Scientist: A loop glutamate, surrounded by antibody tyrosines, a leucine and an arginine, stands out at this site on a DUF6894 domain-containing protein from an unclassified Sphingomonas.

The target sequence is: MTIYFFNIIEGDEYISDLEGIDCSDLAAVQKAAIAGASGLIAEAMKKGEQDYRGRFEVADERGATVLSLAFACPITIKIIPPLAKES

The starting antibody Fv is: VH: DVQLVESGGGLVQPGGSRKLSCSASGFTPGIKEEHWVRQAPEKGLEWVAYISVVGDTIYYADTVKGRFTISRDDPKNTLFLQMTSLRSEDTAMYYCVRTDMLVRRRLQIFWGQGTTLTVSS VL: DIVMTQATSSVPVTPGESVSISCRSSKSVVNSNGKTYLYWFLQRPGQSPQLLIYRVSIRQSGVPDRFSGSGSGTAFTLTISRLEAEDVGVYYCMQREEGPYTFGAGTKLELK

Backbone model:
């Protein structure tokens, strides 16, 4: 069992991964981080957030960072006025 | 509105085979680890199998190793337990268990309602 | 395999009291990373189990602060202060340090 800690930075907040995630190698860490970022973005969109961004700082069991991965999802929604009818 | 629903249980003869399914709905895509846990009638909990986040690490309880296979279909959000060479001691309620790491930035563990497998002549 | 022992199988309880449930492991459940992978679950009558505490002492979201966990190495305790009637059920400790993952046999809390 090889545990990595997927810590998150969101603005001024640092959110520690208290449990850790079992990943067999660094390729698995990267796949998990990408999936995790996708999940965080999806959660933010379900809550109606208009701009979500953050960063993973993935640490090994000694606390050394092995991956830093930034993610962002800006959303723009515009109401387009209806076209005037021609008489 | 997250939900885990097991299916595929029922009555099976000793030596038989059965495939359990667990359908997940309402979950946000993300990091997950999944398990099967069983509970024989009037008994405690027994962990059965584990599959890691990317599916490349799998563990089994010694009592089922070589007979049971855990797998999943990530596009369909479905976890499976293929069981062969079933014995009477495999009779239990089978739960699927999902650990979501990044939902709301806290560890969350979800359990299904269970499906009953009965191995009897 | 790591054997998890809950020496007490049943404890009669009265609402309002404090109660402690013990769990011991046959060997250390402390990972080389310094973290201790010890969990507590509650199974209320007729329900699926639910997580109460992970990593010895960290409460899952939504778990009241009357539940607390402590311990180290091979000896662990779940304490329930100001017990409520809804707290009855079977409490299981579990280790995830080493596969196969294992549960204790459970400690049942039941009203006197």

Colleague: That glutamate is E19. Antibody residues carry the label heavy or light and are numbered sequentially along each chain, while unlabelled residues are the target's. Both the structures and the binding changes come from computation, not measurement.

Scientist: The first step is heavy I31L + heavy T57V. Is it predicted to hold the target more tightly?

Colleague: The prediction says yes, so both mutations carry forward. Heavy L31 lies against I21, A32 and G36, as the isoleucine does. Heavy V57 settles against D22 and S24, which threonine only grazes, and heavy D56 gains a hydrogen bond to the S24 backbone. A closer fit along this loop may explain the gain, though neither mutation is tested alone.

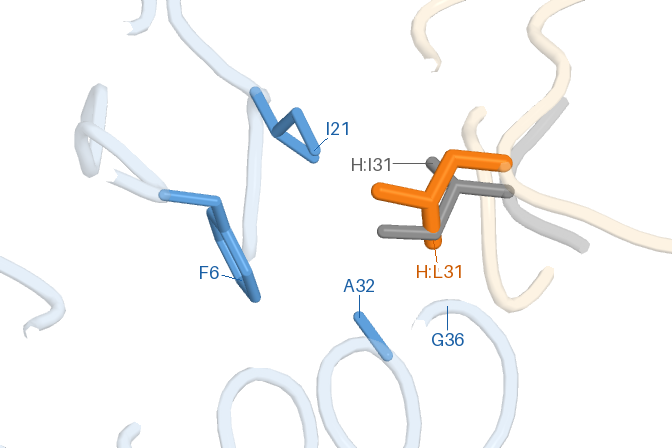
Heavy I31L near I21, A32 and G36, with the old side chain gray, the new one orange and target residues blue. In every panel, a dashed line is a polar contact in that particular model; the discussion ignores those that don't recur across predictions.

Scientist: In the model, does heavy E33Q + heavy V54I + light S32I + light E98H give the target a stronger partner?

Colleague: Yes, a stronger predicted partner, and all four stay. Light I32 trades a hydrogen bond to E61 for packing against E61 and R62. Heavy I54 keeps K31 and A32 but leaves A28. Heavy Y50 gains a hydrogen bond to D22, and light N31 one to E61. Neither replaced glutamate makes much contact, but shedding their charge may suit this acidic surface.

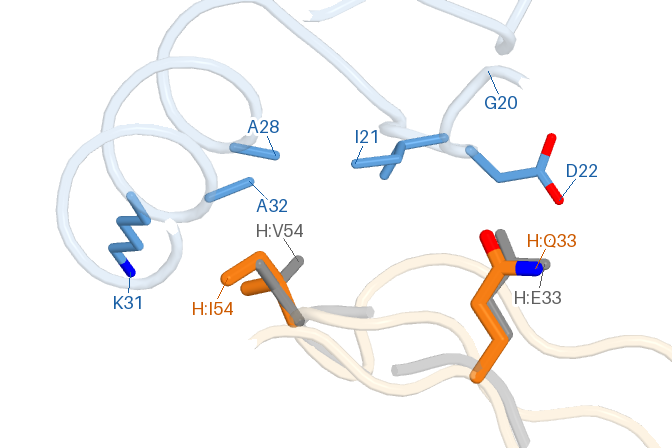
Heavy V54I + heavy E33Q near I21, D22, K31 and A32.

Scientist: Is heavy M101S + heavy L102F expected to bind more tightly or more loosely than the best design so far?

Colleague: Neither; modelled binding is about the same, so the pair is left behind. Heavy S101 still meets I21. Heavy F102 reaches F6, I21, G36 and F56, whereas leucine only brushes E43. The contacts don't explain why that extra packing brings no gain.

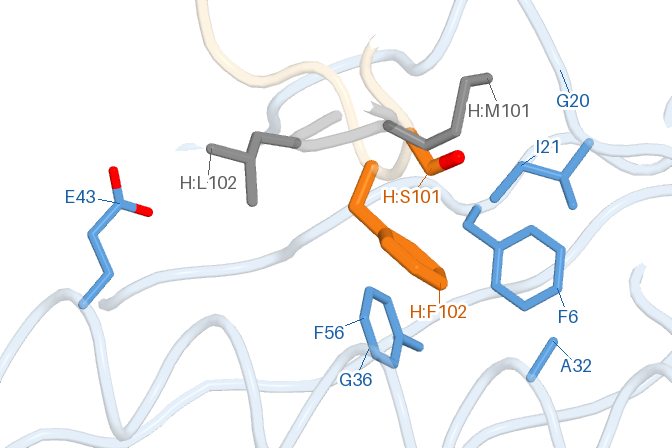
Heavy L102F + heavy M101S near F6, I21, G36 and F56.

Scientist: How would you classify heavy V103D + heavy R104K + light K35F?

Colleague: As affinity-enhancing in the prediction, and it becomes the best design so far. Heavy R104 forms salt bridges with E10 and E43 but sits near the positive K47. Heavy K104 instead lies along F6, I8 and I15 and pairs with D17, plausibly a good match for its greasy stem and charged tip. Heavy D103 gives up valine's contacts with I8 and D17, perhaps making room. Light F35 rests on L18, which lysine hardly reaches, and heavy L102 gains G39 and L40. The credit belongs to the set.

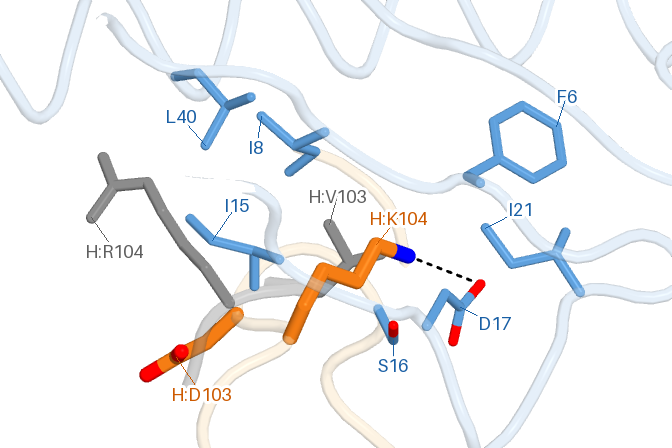
Heavy R104K + heavy V103D near F6, I8, I15 and D17.

Scientist: Is weaker binding predicted for heavy S52G + heavy Y59F + light Y37F?

Colleague: Yes, much weaker binding is predicted. Without its hydroxyl, light F37 stays against E19 but cannot hydrogen-bond to the L18 backbone. Heavy G52 loses a faint contact with D22, while heavy F59 keeps M1. The missing bond may matter, as may glycine's flexibility.

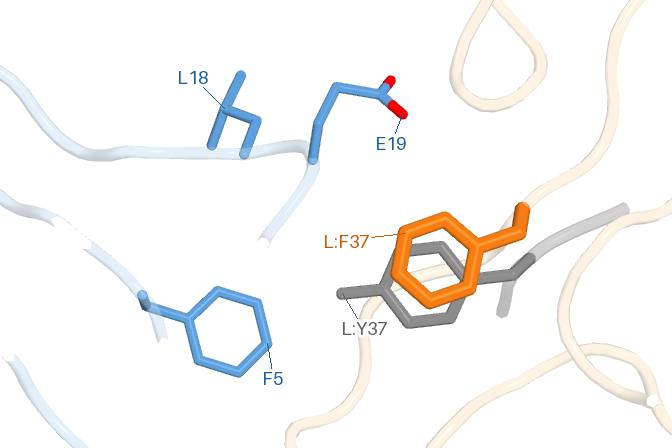
Light Y37F near F5, L18 and E19.

Scientist: As modelled, does heavy L102H + heavy K104W + light I32K + light R55L hold on more tightly?

Colleague: Seemingly not; its predicted grip loosens greatly. Heavy W104 packs broadly but forfeits the D17 salt bridge, and light L55 forfeits the one to E19. Heavy H102 leaves G36, G39 and L40 for E43, while light K32 stays on E61. Added bulk apparently cannot cover those losses.

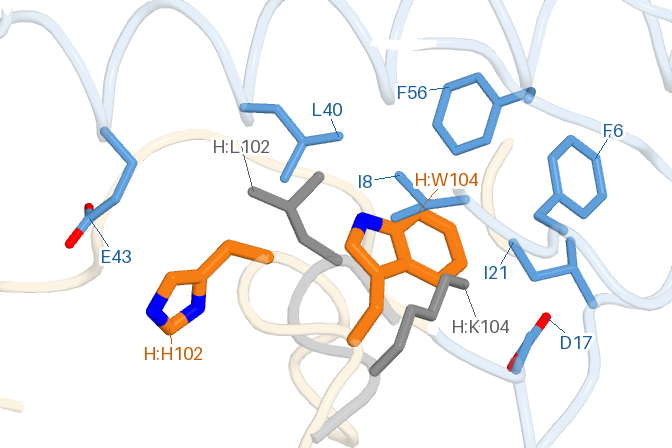
Heavy K104W + heavy L102H near F6, D17, L40 and E43.

Scientist: Is heavy P29L + heavy L31M + heavy D56E + light Y39R predicted to be a stronger partner?

Colleague: No, a far weaker one by computation. Heavy L29, like proline, only skims G39. Heavy M31 shifts from A32 and A35 toward F6, I21 and F56. Heavy E56 keeps the S24 hydrogen bonds, and light R39 swaps a hydrogen bond to E19 for a salt bridge. Some packing on C23, G39 and E43 disappears, but the contacts don't explain so large a drop.

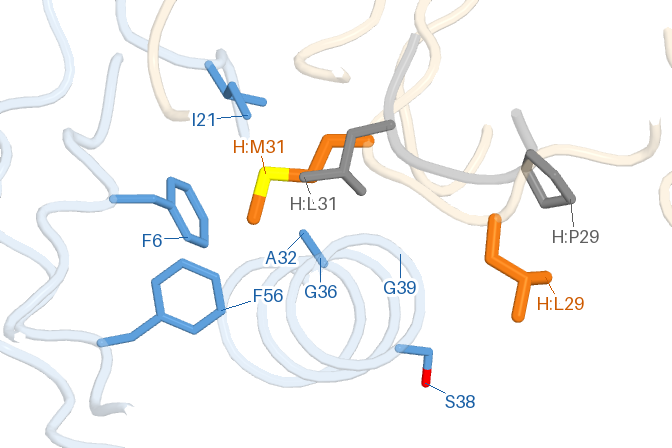
Heavy L31M + heavy P29L near F6, I21, G36 and G39.

Scientist: Is computed binding tighter or looser with heavy T28D + heavy R105N + light R55I?

Colleague: Far looser, as modelled. Heavy D28 loses threonine's hydrogen bonds to E43 and K46. Heavy N105 loses the salt bridges to E10 and E13, and light I55 the one to E19. Each mutation also makes the antibody more negative, which probably suits this target poorly.

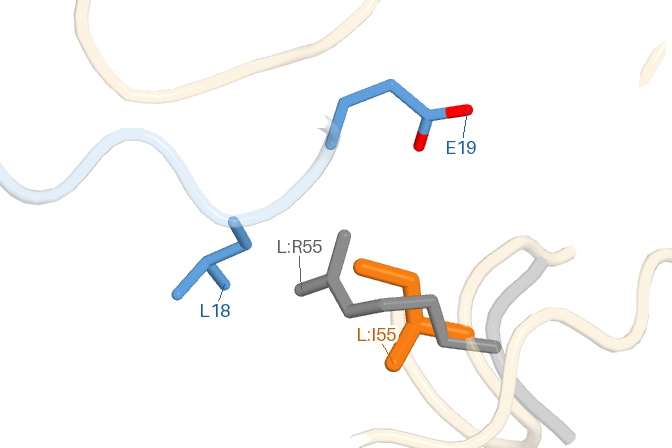
Light R55I beside L18 and E19.

Scientist: Classify heavy D56H + light Y37R + light Y39K + light R55W.

Colleague: Strongly affinity-reducing, by prediction. Heavy H56 no longer hydrogen-bonds to S24, light R37 leaves L18 and E19 for I3, and light W55 keeps only L18. Light K39 does form a salt bridge with E19 in place of a hydrogen bond, so placement seems to matter beyond charge alone.

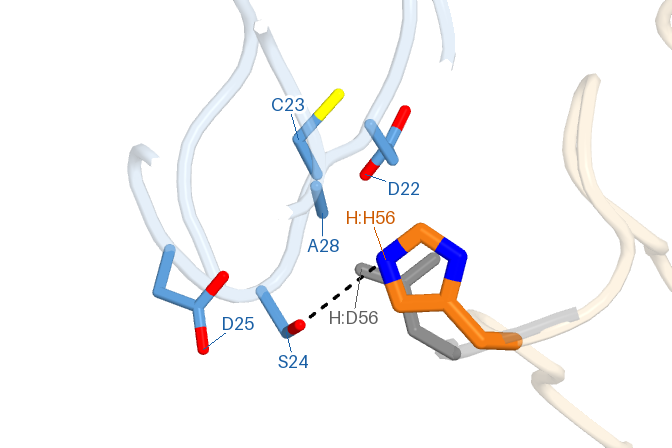
Heavy D56H near S24, D25 and A28.

Scientist: Should we expect heavy L102Y + heavy K104S to bind less well?

Colleague: Yes, it is predicted to bind less well. Heavy Y102 retains G39 and L40 but not G36. Heavy S104 makes no lasting contact, probably being too short to reach the hydrophobic patch and D17 as lysine does.

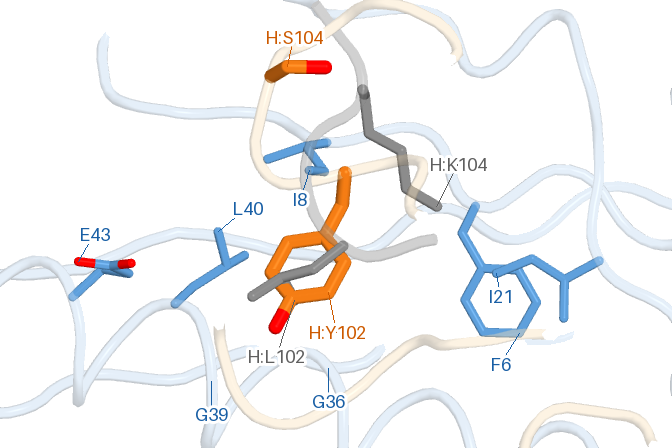
Heavy L102Y + heavy K104S near F6, I8, G39 and L40.

Scientist: Does heavy S52R + heavy Y59W tighten the predicted grip?

Colleague: Seemingly not; the modelled grip is much looser. Where serine just grazes D22, heavy R52 reaches C23, A28 and A32 and bonds to the A28 backbone. However, heavy Y50 loses its hydrogen bond to D22, and heavy W59 nearly lets go of M1. The larger side chains may disturb the existing fit.

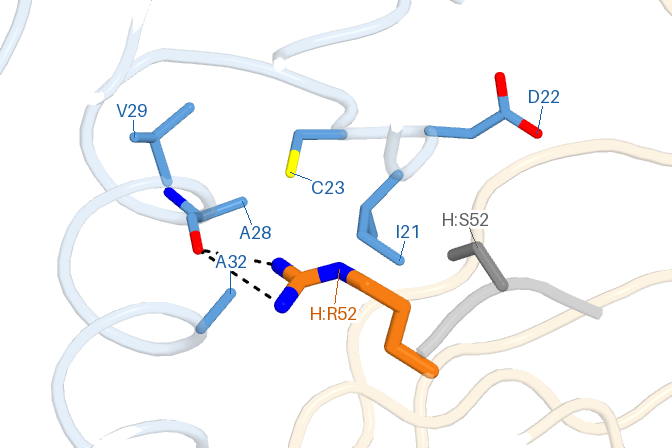
Heavy S52R near D22, C23, A28 and A32.

Scientist: Does the target get a stronger predicted partner in heavy V53R + light N33K + light F35Q + light P100F?

Colleague: No, a much weaker one is predicted. Beforehand, heavy V53 sits on I21 and light F35 on L18, while light N33 and light P100 make little or no contact. Polar replacements may spoil that hydrophobic packing, but the variant cannot be placed reliably, so its contacts are unknown.

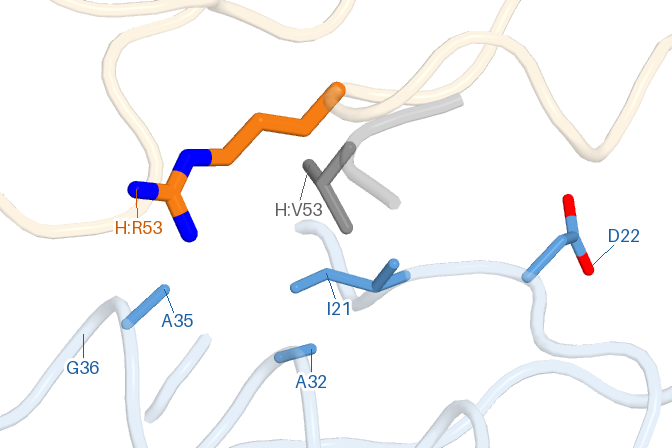
Heavy V53R with I21, D22 and A32.

Scientist: Is heavy D56N + light I32P + light Y37E expected to bind more tightly or more loosely?

Colleague: Much more loosely in the prediction, with no trustworthy arrangement of the complex. The original residues hold S24, E61, and L18 and E19, respectively. A glutamate facing E19 could be repelled, and proline could bend its loop, but both ideas are conjecture.

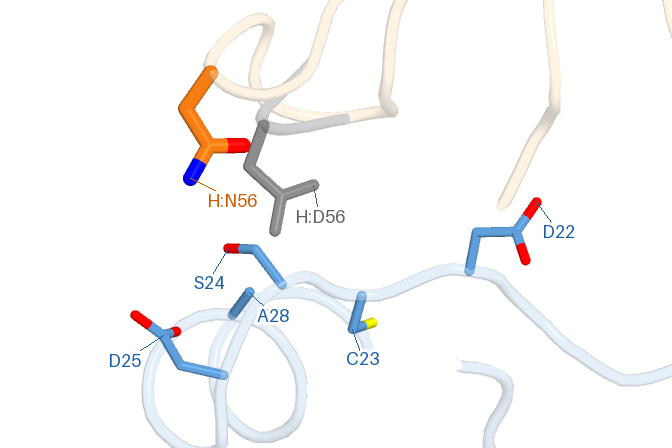
Heavy D56N laid onto the earlier design's pose, near S24 and D25.

Scientist: Which class fits heavy T28E + heavy S52N + heavy I54V + heavy D56L?

Colleague: It is computed to be sharply affinity-reducing, and its position on the target is uncertain. Leucine cannot reproduce the side-chain hydrogen bonding of heavy D56 to S24, and heavy E28 might repel E43, threonine's partner. What happens near D22, K31 and A32 is unresolved.

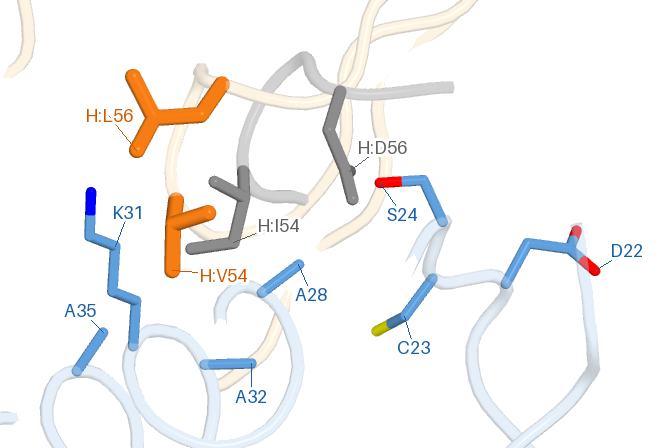
Heavy D56L + heavy I54V with S24, A28, K31 and A32.

Scientist: Would one expect a loss from heavy L31Y + light Y37K?

Colleague: No, comparable binding is predicted, and the best design so far stands. Heavy Y31 keeps leucine's helix contacts, adding I21 and a hydrogen bond to the A32 backbone. Light K37 bonds to the backbone of E19 instead of L18. Losses elsewhere, including light N31's bond to E61, may offset the gains.

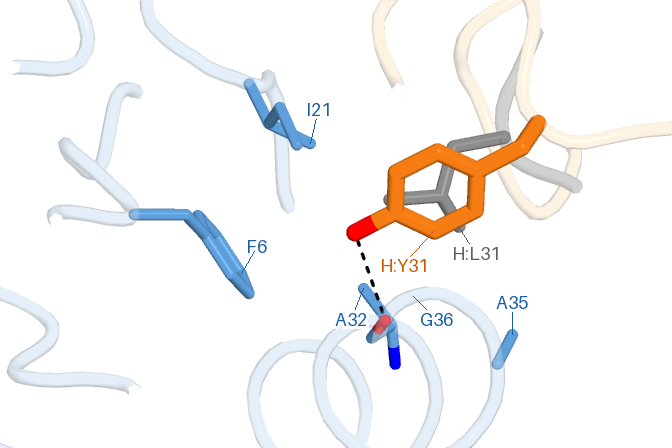
Heavy L31Y near I21, A32, A35 and G36.

Scientist: Is heavy M101S + heavy K104R + heavy L107G predicted to hold the target more firmly?

Colleague: Seemingly not; its computed grip slackens greatly. Heavy R104 touches I8 and D17 but lacks lysine's salt bridge and its contacts with F6 and I15. Heavy S101 and heavy G107 largely withdraw from I21 and E19, respectively. Keeping the charge apparently does not keep the fit.

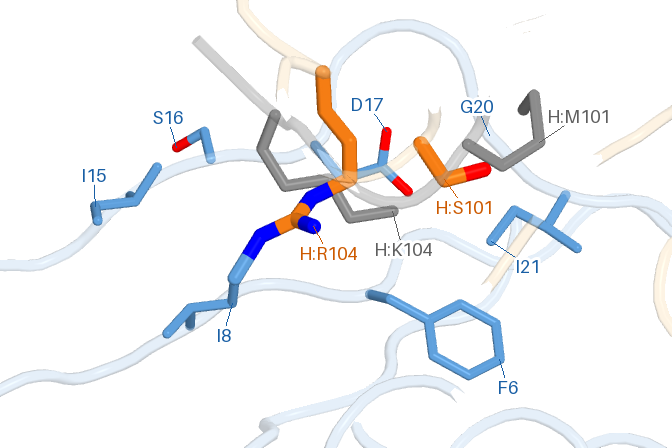
Heavy K104R + heavy M101S near I8, D17 and I21.

Scientist: Is heavy D56Q + heavy L102M + light F35R + light Y54G expected to make a stronger partner?

Colleague: No, a far weaker one, as modelled. Heavy M102 preserves leucine's contacts, and light R35 keeps L18 while adding bonds to the D17 and L18 backbone. But heavy Q56 loses the S24 hydrogen bonds. Light Y54 scarcely meets E19, though replacing this framework ring with glycine might unsettle its neighbors.

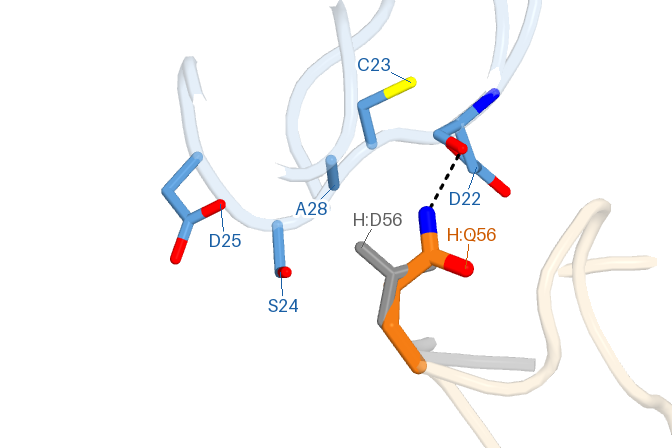
Heavy D56Q near S24, D25 and A28.

Scientist: In the model, is heavy Q33E + heavy M101S + heavy K104G + light I32K tighter or looser?

Colleague: It is predicted to bind far more loosely. Heavy G104 loses lysine's packing and salt bridge, and heavy S101 only brushes I21. Heavy E33 keeps a bond to the D22 backbone but brings negative charge near that aspartate, and heavy Y50's bond there disappears. Light K32 stays on E61. Several losses probably add up.

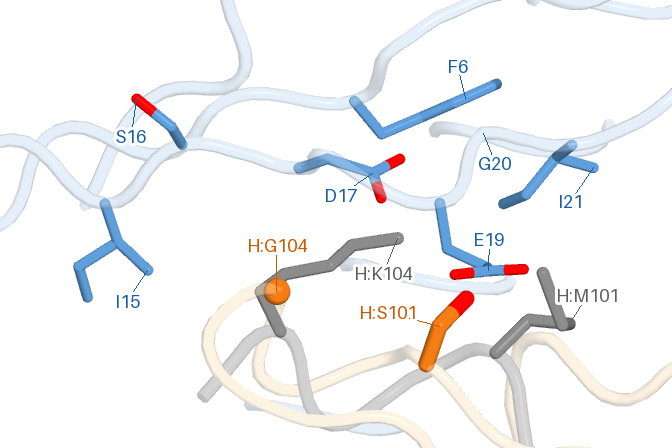
Heavy K104G + heavy M101S near I15, D17 and I21.

Scientist: Which design is best overall?

Colleague: The one from the fourth step, predicted to bind far better than the start, with a confidently modelled interface. It carries heavy I31L + E33Q + V54I + T57V + V103D + R104K and light S32I + K35F + E98H.

Its sequence is: VH: DVQLVESGGGLVQPGGSRKLSCSASGFTPGLKQEHWVRQAPEKGLEWVAYISVIGDVIYYADTVKGRFTISRDDPKNTLFLQMTSLRSEDTAMYYCVRTDMLDKRRLQIFWGQGTTLTVSS VL: DIVMTQATSSVPVTPGESVSISCRSSKSVVNINGFTYLYWFLQRPGQSPQLLIYRVSIRQSGVPDRFSGSGSGTAFTLTISRLEAEDVGVYYCMQREHGPYTFGAGTKLELK

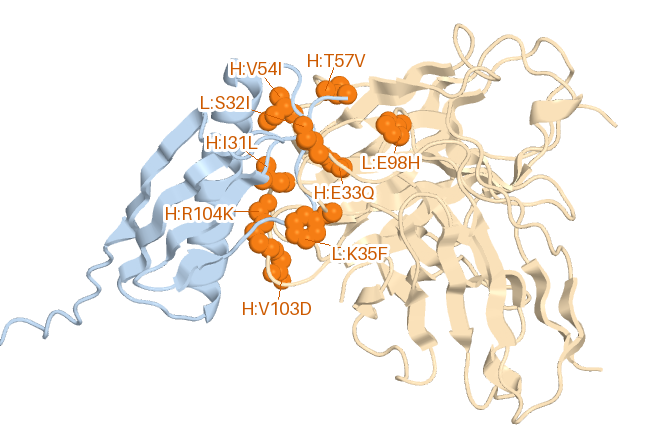
The final complex, with the target pale blue, the binder pale orange and side chains that differ from the start as orange spheres.

Scientist: What does this target want from a binder?

Colleague: The mutations come in groups, so preferences at single positions are inferences. The predictions favor well-placed positive charges: light R55 and light R96 at E19, heavy R105 at E10 and E13, and heavy K104 crossing F6, I8 and I15 to D17. They favor hydrogen bonds from heavy T28 to E43 and K46, heavy Y50 to D22, heavy D56 to S24 and light Y39 to E19. Light position 37 seems to need a donor that reaches the target's backbone.

They also favor hydrophobic side chains at heavy 31, 54 and 102 along the helix, and at heavy 53, heavy 57 and light 35 along the loop from L18 to S24, with heavy 52 left as serine. They argue against adding negative charge beside the target's acidic residues, shortening heavy K104, or trading salt bridges and hydrogen bonds for bulk.